# Reading a minibinder interface on a folate pathway enzyme

The target is 2-amino-4-hydroxy-6-hydroxymethyldihydropteridine pyrophosphokinase, a folate biosynthesis enzyme, from a Saprospiraceae bacterium.

Target sequence: MAIRKLFIGIGSNLGDRLHYLTSAKSQIELKFNAVPMCSSIYESEPWGFKEQEPFLNQVISVETELNPLKIWDLLFDIEKNLGRLRVLKFGPRTIDLDIILLGTMYFKNHSLTIPHPQMQRRRFVLEPLAELDCEIIHPLFSTSIKQLLIDCEDAGQITKYHHYEKQS

Starting minibinder, 78 residues: QKLTPVIDPEFDSSYVDVAVAELMEAFPDLKSDDPDVVEDFFSEPVTIEFDGDEADYEYEFTYIDADGVLRAGFKKVQ

Predicted complex (target, then binder):
């Protein structure tokens, strides 16, 4: 089984957003038995129509031998463990975990597409991903993450989120 | 048309994989290798012979293997 670098997008826009990001990273470290490399955390401004909080977004990476189906199951379980009971349909989420890239793999089923089909249109994915490794070549577009970020048409404003890391 | 399904060690043995090019030869009405088109085409179970047995299989996923070949994964209907 091949070892591949897995890139995971982490997002939160409900509750203690930083706590949910930190908890997700801890769960990933535990379930993948690997210390993740982490980008800076980014914040998007609120979208005007909704009274929702801005998202915090981060990209992390781990090395894994797991196939896409196993990875999906683990991330789904982490989301469930960290998600609150949803009182309202279509409400904000405490945590979202997305597979962005798995080495150079292409994989698609009804629930999961790798590489993430919208990553090239999402500055909140491309910025943190480029921070980790801007020289990655996208397996379908055959261009670097650096170039995808330069070409990205997403006009949404994002800023790095400043926080003091809690010592444990 | 005879298919040549295989087990890819990347996935567990409950899946058999067939090259999409081979599917297009065996099923001429499958006009495209687009994974969405492949998924829609195999929305109903298909009979596949594997290891001497014929059974019905459901499409589950599309991927590109280590040799760069586009393949569709199918799971046996229980």
């Amino acid at each position: 089984m091949a070892i591949r670098k897995l890139f995971i997008g982490i997002g939160s826009n409900l509750g203690d957003r930083l706590h949910y990001l930190t908890s997700a990273k801890s769960q990933i470290e535990l379930k993948f038995n690997a210390v993740p490399m982490c980008s800076s955390i980014y914040e998007s401004e609120p979208w005007g129509f909704k009274e929702q909080e801005p998202f915090l977004n981060q990209v992390i990476s781990v090395e894994t031998e797991l196939n896409p189906l196993k990875i999906w199951d683990l991330l789904f379980d982490i989301e469930k463990n960290l998600g609150r009971l949803r009182v309202l349909k279509f409400g904000p989420r405490t945590i979202d975990l997305d597979i962005i890239l798995l080495g150079t793999m292409y994989f698609k089923n009804h629930s999961l597409t790798i590489p993430h089909p919208q990553m090239q249109r999402r500055r909140f994915v491309l910025e943190p991903l480029a921070e980790l490794d801007c020289e990655i070549i996208h397996p379908l577009f055959s261009t670097s993450i650096k170039q995808l970020l330069i070409d990205c048409e997403d006009a949404g404003q994002i800023t790095k989120y400043h926080h003091y890391e809690k010592q444990s | 048309q005879k298919l040549t399904p295989v087990i890819d060690p990347e996935f567990d043995s409950s899946y058999v994989d067939v090259a999409v090019a081979e599917l297009m030869e065996a099923f001429p009405d499958l006009k495209s290798d687009d994974p969405d088109v492949v998924e829609d085409f195999f929305s109903e179970p298909v009979t596949i012979e594997f290891d001497g047995d014929e059974a019905d299989y459901e499409y589950e996923f599309t991927y590109i293997d280590a040799d760069g070949v586009l393949r569709a994964g199918f799971k046996k209907v229980q």

The site centres on a target strand, Tyr106 through Asn109, with Arg4, Asn67, Leu69 and several loops nearby. The binder's third strand pairs with it through backbone hydrogen bonds from Thr62 and Ile64, while binder Phe11 and Phe61 rest against target Leu69 and Phe107.

All structures here, and all gains or losses in binding, are computed rather than measured. Each variant is built on and compared with the reference, the best design so far.

## P35F + D36E

What do two larger side chains do in the binder's second helix?

Result: The modelled interface deteriorates sharply. Phe35 lies against target Tyr106 and Lys108, as proline did. Glu36, however, loses the aspartate's salt bridge to Lys108, which pairs with binder Glu39 instead. Keeping the charge evidently does not guarantee the same geometry.

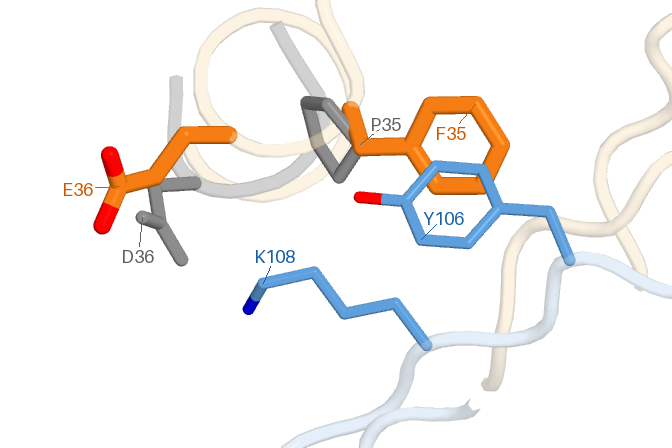
P35F + D36E beside target Tyr106 and Lys108, with old side chains gray, new ones orange and target residues blue. Only one of the repeated predictions is pictured each time, with dashes for its possible hydrogen bonds; some don't hold up in repeat predictions, and the text doesn't count them.

## F11L + Y15N + E60L

What follows from replacing two aromatics and a third-strand glutamate?

Result: Predicted affinity decreases steeply, and no reliable pose emerges. Binder Phe11 and Tyr15 both covered target Leu69, while Glu60 only grazed Asn109. Smaller side chains may leave that hydrophobic patch poorly covered.

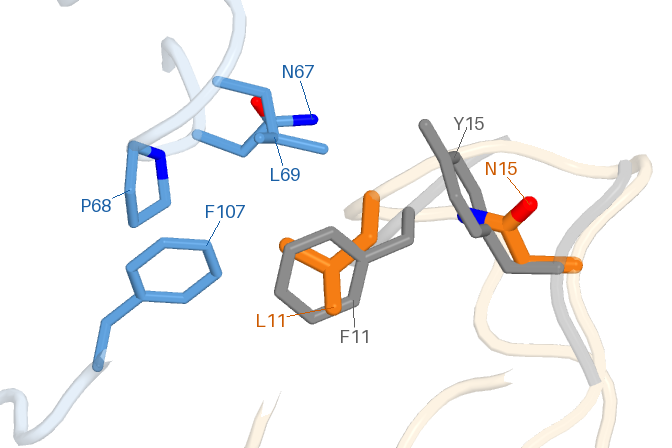
F11L and Y15N, overlaid on the reference pose, near target Asn67, Leu69 and Phe107.

## E10S + F11S + F61I

How does the binder fare with two loop serines and an isoleucine in strand three?

Result: The modelled interface deteriorates severely, leaving the binder's placement uncertain. Serine cannot reproduce Glu10's salt bridge to target Arg4, and both rings that met target Leu69 and Phe107 are gone. Any of these losses could matter.

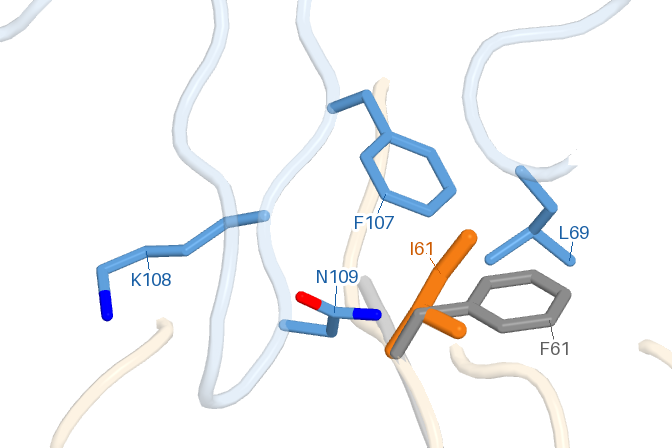
F61I, overlaid on the reference pose, near target Leu69 and Phe107.

## F11Y + T62Q

What about an added hydroxyl in the loop and a glutamine in strand three?

Result: A large decrease in predicted affinity follows, without a dependable pose. Tyrosine brings a polar group to Phe11's largely hydrophobic contact. Thr62 bonded to target Lys108 through its backbone, which glutamine could also do, though it favors strands less. Neither explanation is tested alone.

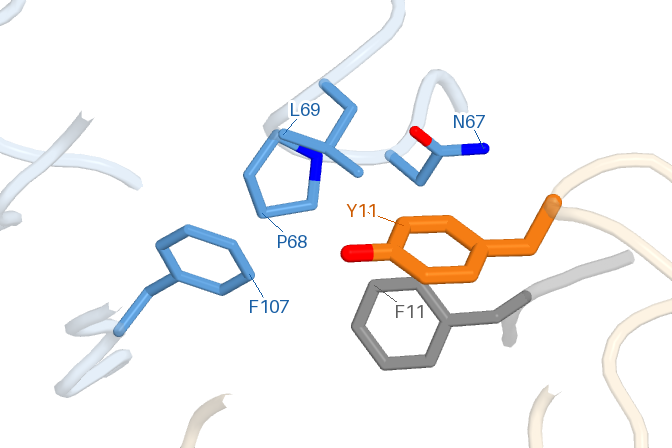
F11Y near target Asn67, Leu69 and Phe107.

## F11L + E39D + E60Q

What comes of three fairly conservative replacements?

Result: The modelled interface deteriorates markedly. Binder Leu11 only brushes target Asn67 and Pro68, losing the ring's contacts with Leu69 and Phe107. Asp39 gains packing and a hydrogen bond with target His110, and Gln60 remains marginal. The lost aromatic packing plausibly outweighs the new bond.

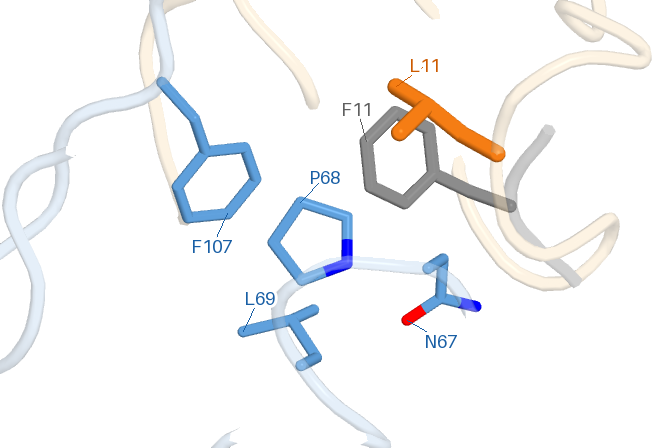
F11L near target Asn67, Pro68, Leu69 and Phe107.

## E10R + F61Y + T62L

What happens when a charge reversal accompanies two strand replacements?

Result: Predicted affinity decreases greatly, and the binder finds no convincing position. Arg10 puts a positive charge where glutamate paired with target Arg4, so repulsion is plausible. Changing Phe61 and Thr62 could also disturb the packing and pairing along the target strand.

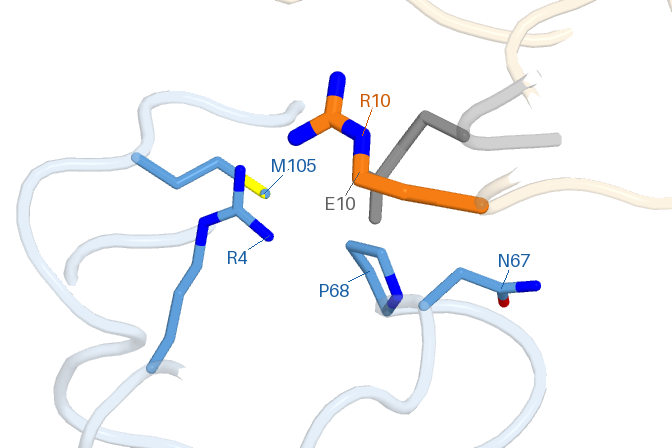
E10R near target Arg4 and Asn67.

## Y59F + E60D + F61E

How does strand three respond to three consecutive replacements?

Result: Again the modelled interface deteriorates heavily, with no trustworthy pose. Binder Tyr59 and Glu60 hardly reached the target, whereas Phe61 sat against its Leu69 and Phe107. A carboxylate facing those hydrophobic residues is the likeliest problem.

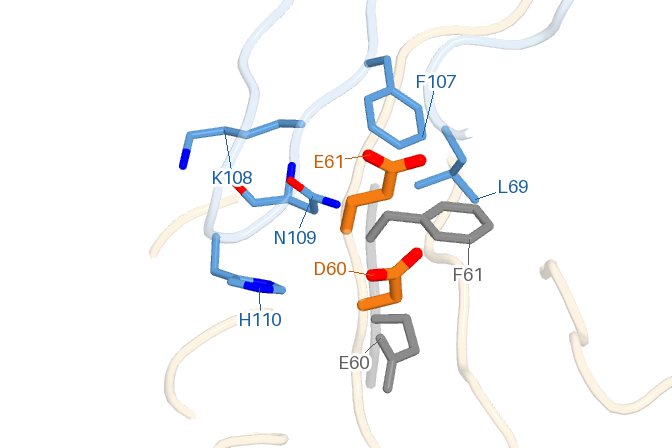
F61E and E60D, overlaid on the reference pose, near target Leu69, Phe107 and Asn109.

## A19P + M24R + I64R

What do a first-strand proline and arginines in helix one and strand three bring?

Result: Predicted affinity increases, and this variant becomes the reference. Binder Arg64 keeps isoleucine's backbone pairing and packing with target Tyr106, and adds a hydrogen bond to the backbone of Pro139. Arginine suits both jobs, with a long nonpolar stem and a hydrogen-donating tip.

Next door, binder Asp65 gains a salt bridge to target Arg4, a hydrogen bond to Thr104 and packing with Met105, although binder Tyr15 and Phe61 leave target Leu69. Positions 19 and 24 make no lasting target contact, so Arg64 is the natural explanation, but its contribution is not isolated.

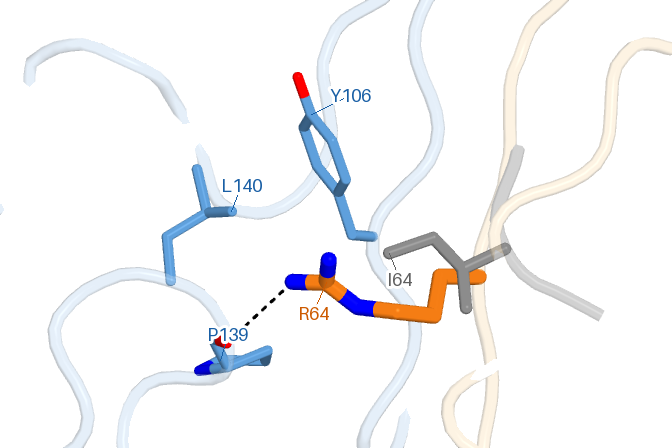
I64R beside target Tyr106, Pro139 and Leu140.

## I7K + V69I

What is the effect of two replacements in the binder's loops?

Result: The modelled interface improves, and both join the three earlier replacements in the new reference. Neither position holds a steady target contact before or after, so the contacts do not explain the gain.

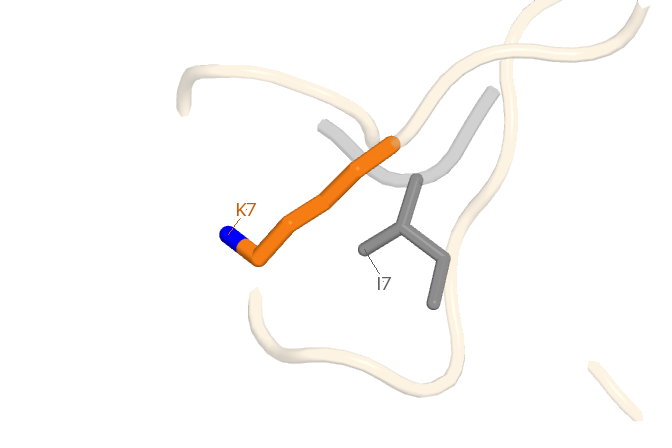
I7K, with no target residue close enough to draw.

## E39M + T47I + E60A

What if three polar side chains become nonpolar?

Result: Predicted affinity decreases. Binder Met39 keeps the packing against target His110 that Glu39 makes in the reference, and extends it to Asn109. Ile47 stays off the interface, and Ala60, like glutamate, scarcely meets Asn109. These contacts offer no clear cause.

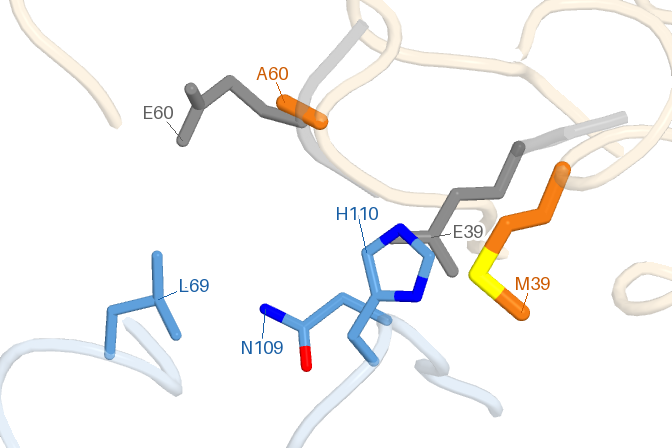
E39M and E60A near target Asn109 and His110.

## F27Y + E39M

How does the same methionine fare alongside a loop tyrosine?

Result: Predicted affinity is essentially unchanged, so the reference stays. Met39 again spans target Asn109 and His110, while Tyr27 makes no steady contact. Binder Phe11 picks up packing with target Pro68 and Phe107, and Asp36 with Lys108, to no net benefit.

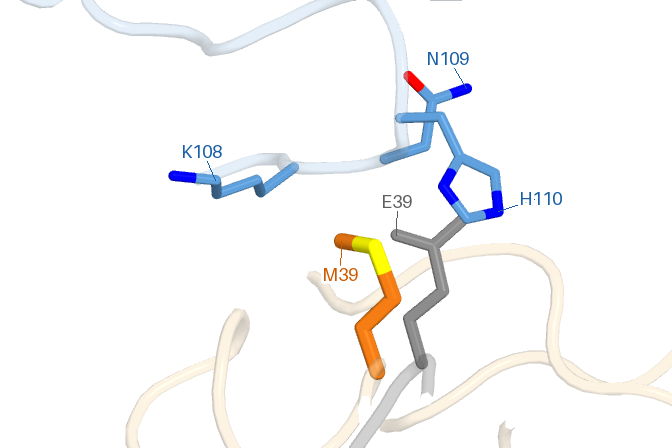
E39M near target Lys108, Asn109 and His110.

## K2N + V6T + E39M

And alongside two replacements near the binder's N-terminus?

Result: The modelled interface holds about level, and nothing is carried forward. Positions 2 and 6 remain out of contact, and Met39 adds its usual packing with target Asn109. Position 39 apparently can do without a negative charge.

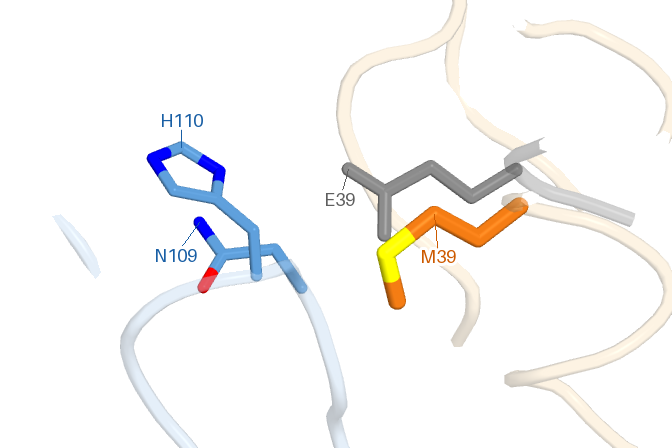
E39M beside target Asn109 and His110.

## E10G + F61V

What happens when a loop residue and a strand residue both shrink?

Result: Predicted affinity decreases drastically, and no pose can be trusted. Glycine removes the side chain that paired with target Arg4, and valine offers target Phe107 much less surface than Phe61 did. Either loss could be responsible.

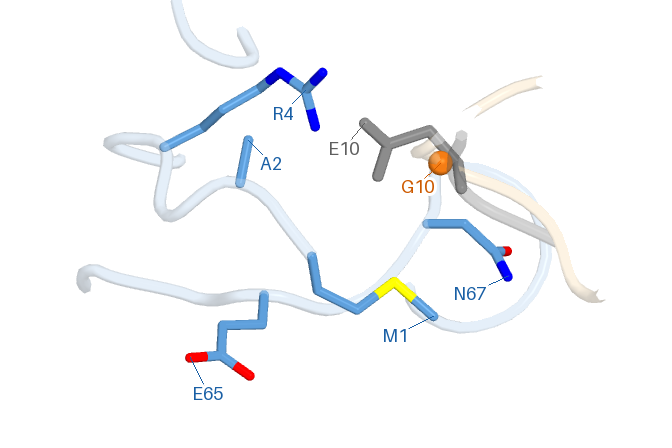
E10G, overlaid on the reference pose, near target Arg4 and Asn67.

## P28G + E39M

What does a loop glycine do in combination with the methionine?

Result: There is little change in predicted affinity, and the reference is kept. Binder position 28 has no steady contact either way, and Met39 reaches target Asn109 as well as His110. Binder Phe11 adds a backbone hydrogen bond to target Asn67 and packing with Pro68 and Phe107. More contacts need not mean a better design.

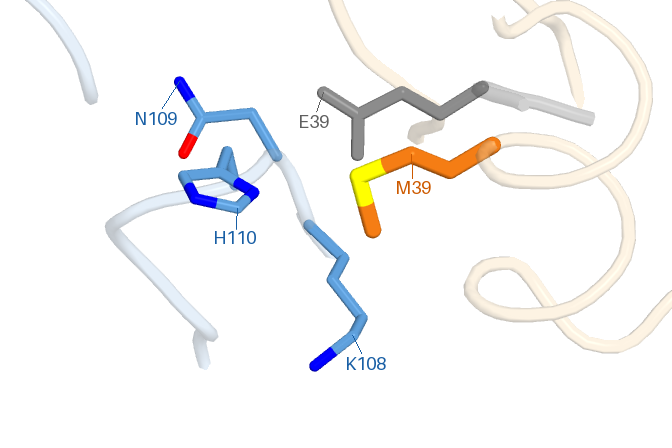
E39M with target Lys108, Asn109 and His110.

## V37E + R64P

How do a glutamate in helix two and a proline in strand three fare?

Result: The modelled interface deteriorates dramatically, with no credible pose. Proline lacks the backbone NH used in strand pairing and cannot reach target Pro139 as Arg64 did. It probably disrupts the pairing with target Tyr106, though Glu37, at a position previously out of contact, might affect the binder's fold.

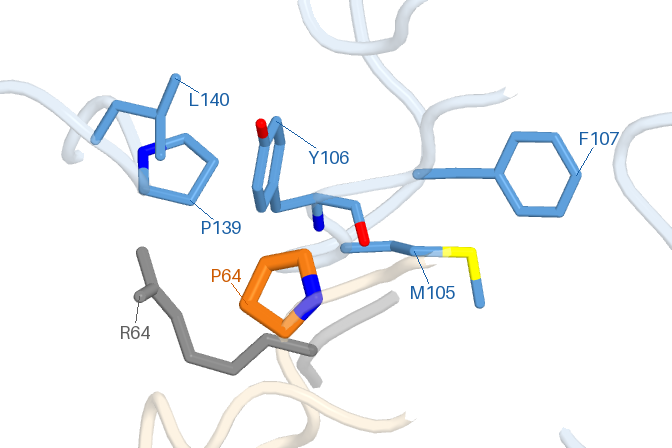
R64P, overlaid on the reference pose, near target Tyr106 and Pro139.

## D17L + A66E

What if an acid is removed from strand one and another added to a loop?

Result: Predicted affinity stays about the same, and neither replacement is kept. Binder Ala66 only skimmed target Thr104, whereas Glu66 packs against Arg4 and forms a salt bridge with it. Meanwhile, binder Asp65 loses its contacts with Arg4, Thr104 and Met105, suggesting that one acid simply takes over from another. Leu17 stays off the interface, while binder Glu10 gains packing with target Met1 and Phe61 regains Leu69.

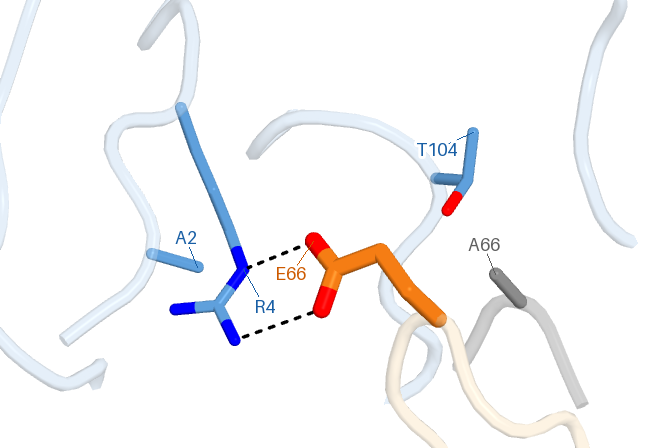
A66E near target Ala2, Arg4 and Thr104.

## E39M + E60A + D67N

What happens when three of the binder's acids become neutral?

Result: The modelled interface deteriorates substantially. Met39 adds packing with target Asn109, Ala60 remains peripheral, and the binder's Asn67 has no steady contact. Binder Phe11 gains contacts, but Arg64 loses its bond to target Pro139, and Asp65 its bonds to Arg4 and Thr104.

Those losses may explain the drop. Since E39M appears in three neutral variants, suspicion falls on D67N and on E60A, which also appeared in the earlier losing variant with Met39.

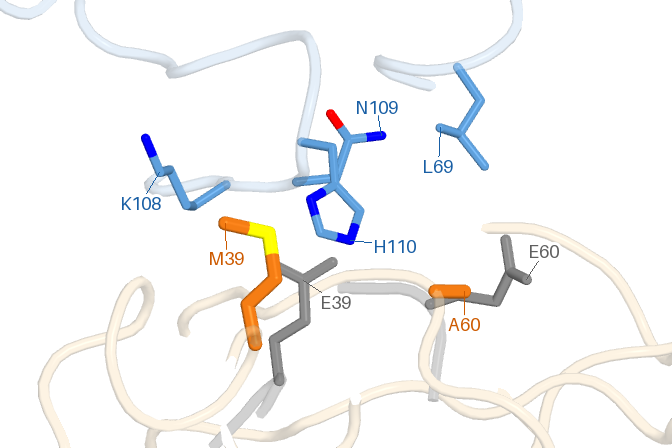
E39M and E60A near target Lys108, Asn109 and His110.

## The resulting design

The best design carries I7K + A19P + M24R + I64R + V69I. Its modelled interface is confidently placed and greatly improved over the start.

Final sequence: QKLTPVKDPEFDSSYVDVPVAELREAFPDLKSDDPDVVEDFFSEPVTIEFDGDEADYEYEFTYRDADGILRAGFKKVQ

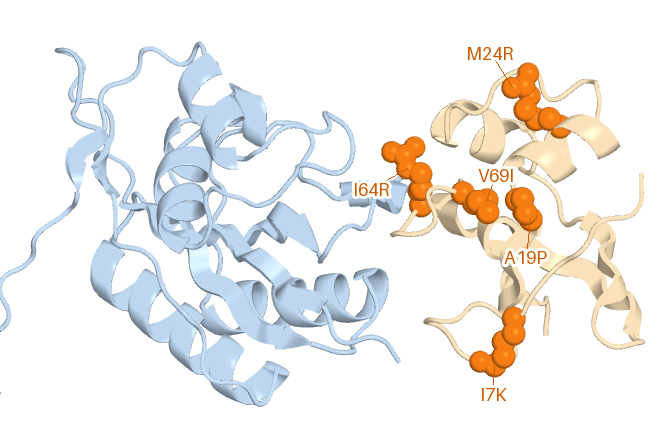
The final complex, with the target pale blue, the binder pale orange and side chains that differ from the start as orange spheres.

## What this target wants

The predictions favor a binder strand that pairs with the target backbone, position 62 with Lys108 and position 64 with Tyr106. Arginine at 64 can also reach target Pro139, while proline there appears best avoided.

They favor phenylalanine at binder position 11, against target Asn67 and Leu69, and at 61, where it joins Tyr63 against target Phe107. Every variant that changed either phenylalanine fared far worse, though always with other replacements present. Binder Pro35 and Leu70 add packing on target Tyr106.

Acids suit the target's basic residues: binder Glu10 and Asp65 for Arg4, and Asp36 for Lys108. Position 39, beside target His110, accepts glutamate or methionine. Glu60 is worth keeping despite its slight contact, since every variant replacing it lost ground. Overall, the predictions argue against shrinking or adding polarity to the two phenylalanines, removing the paired acids, or giving up established contacts to make new ones.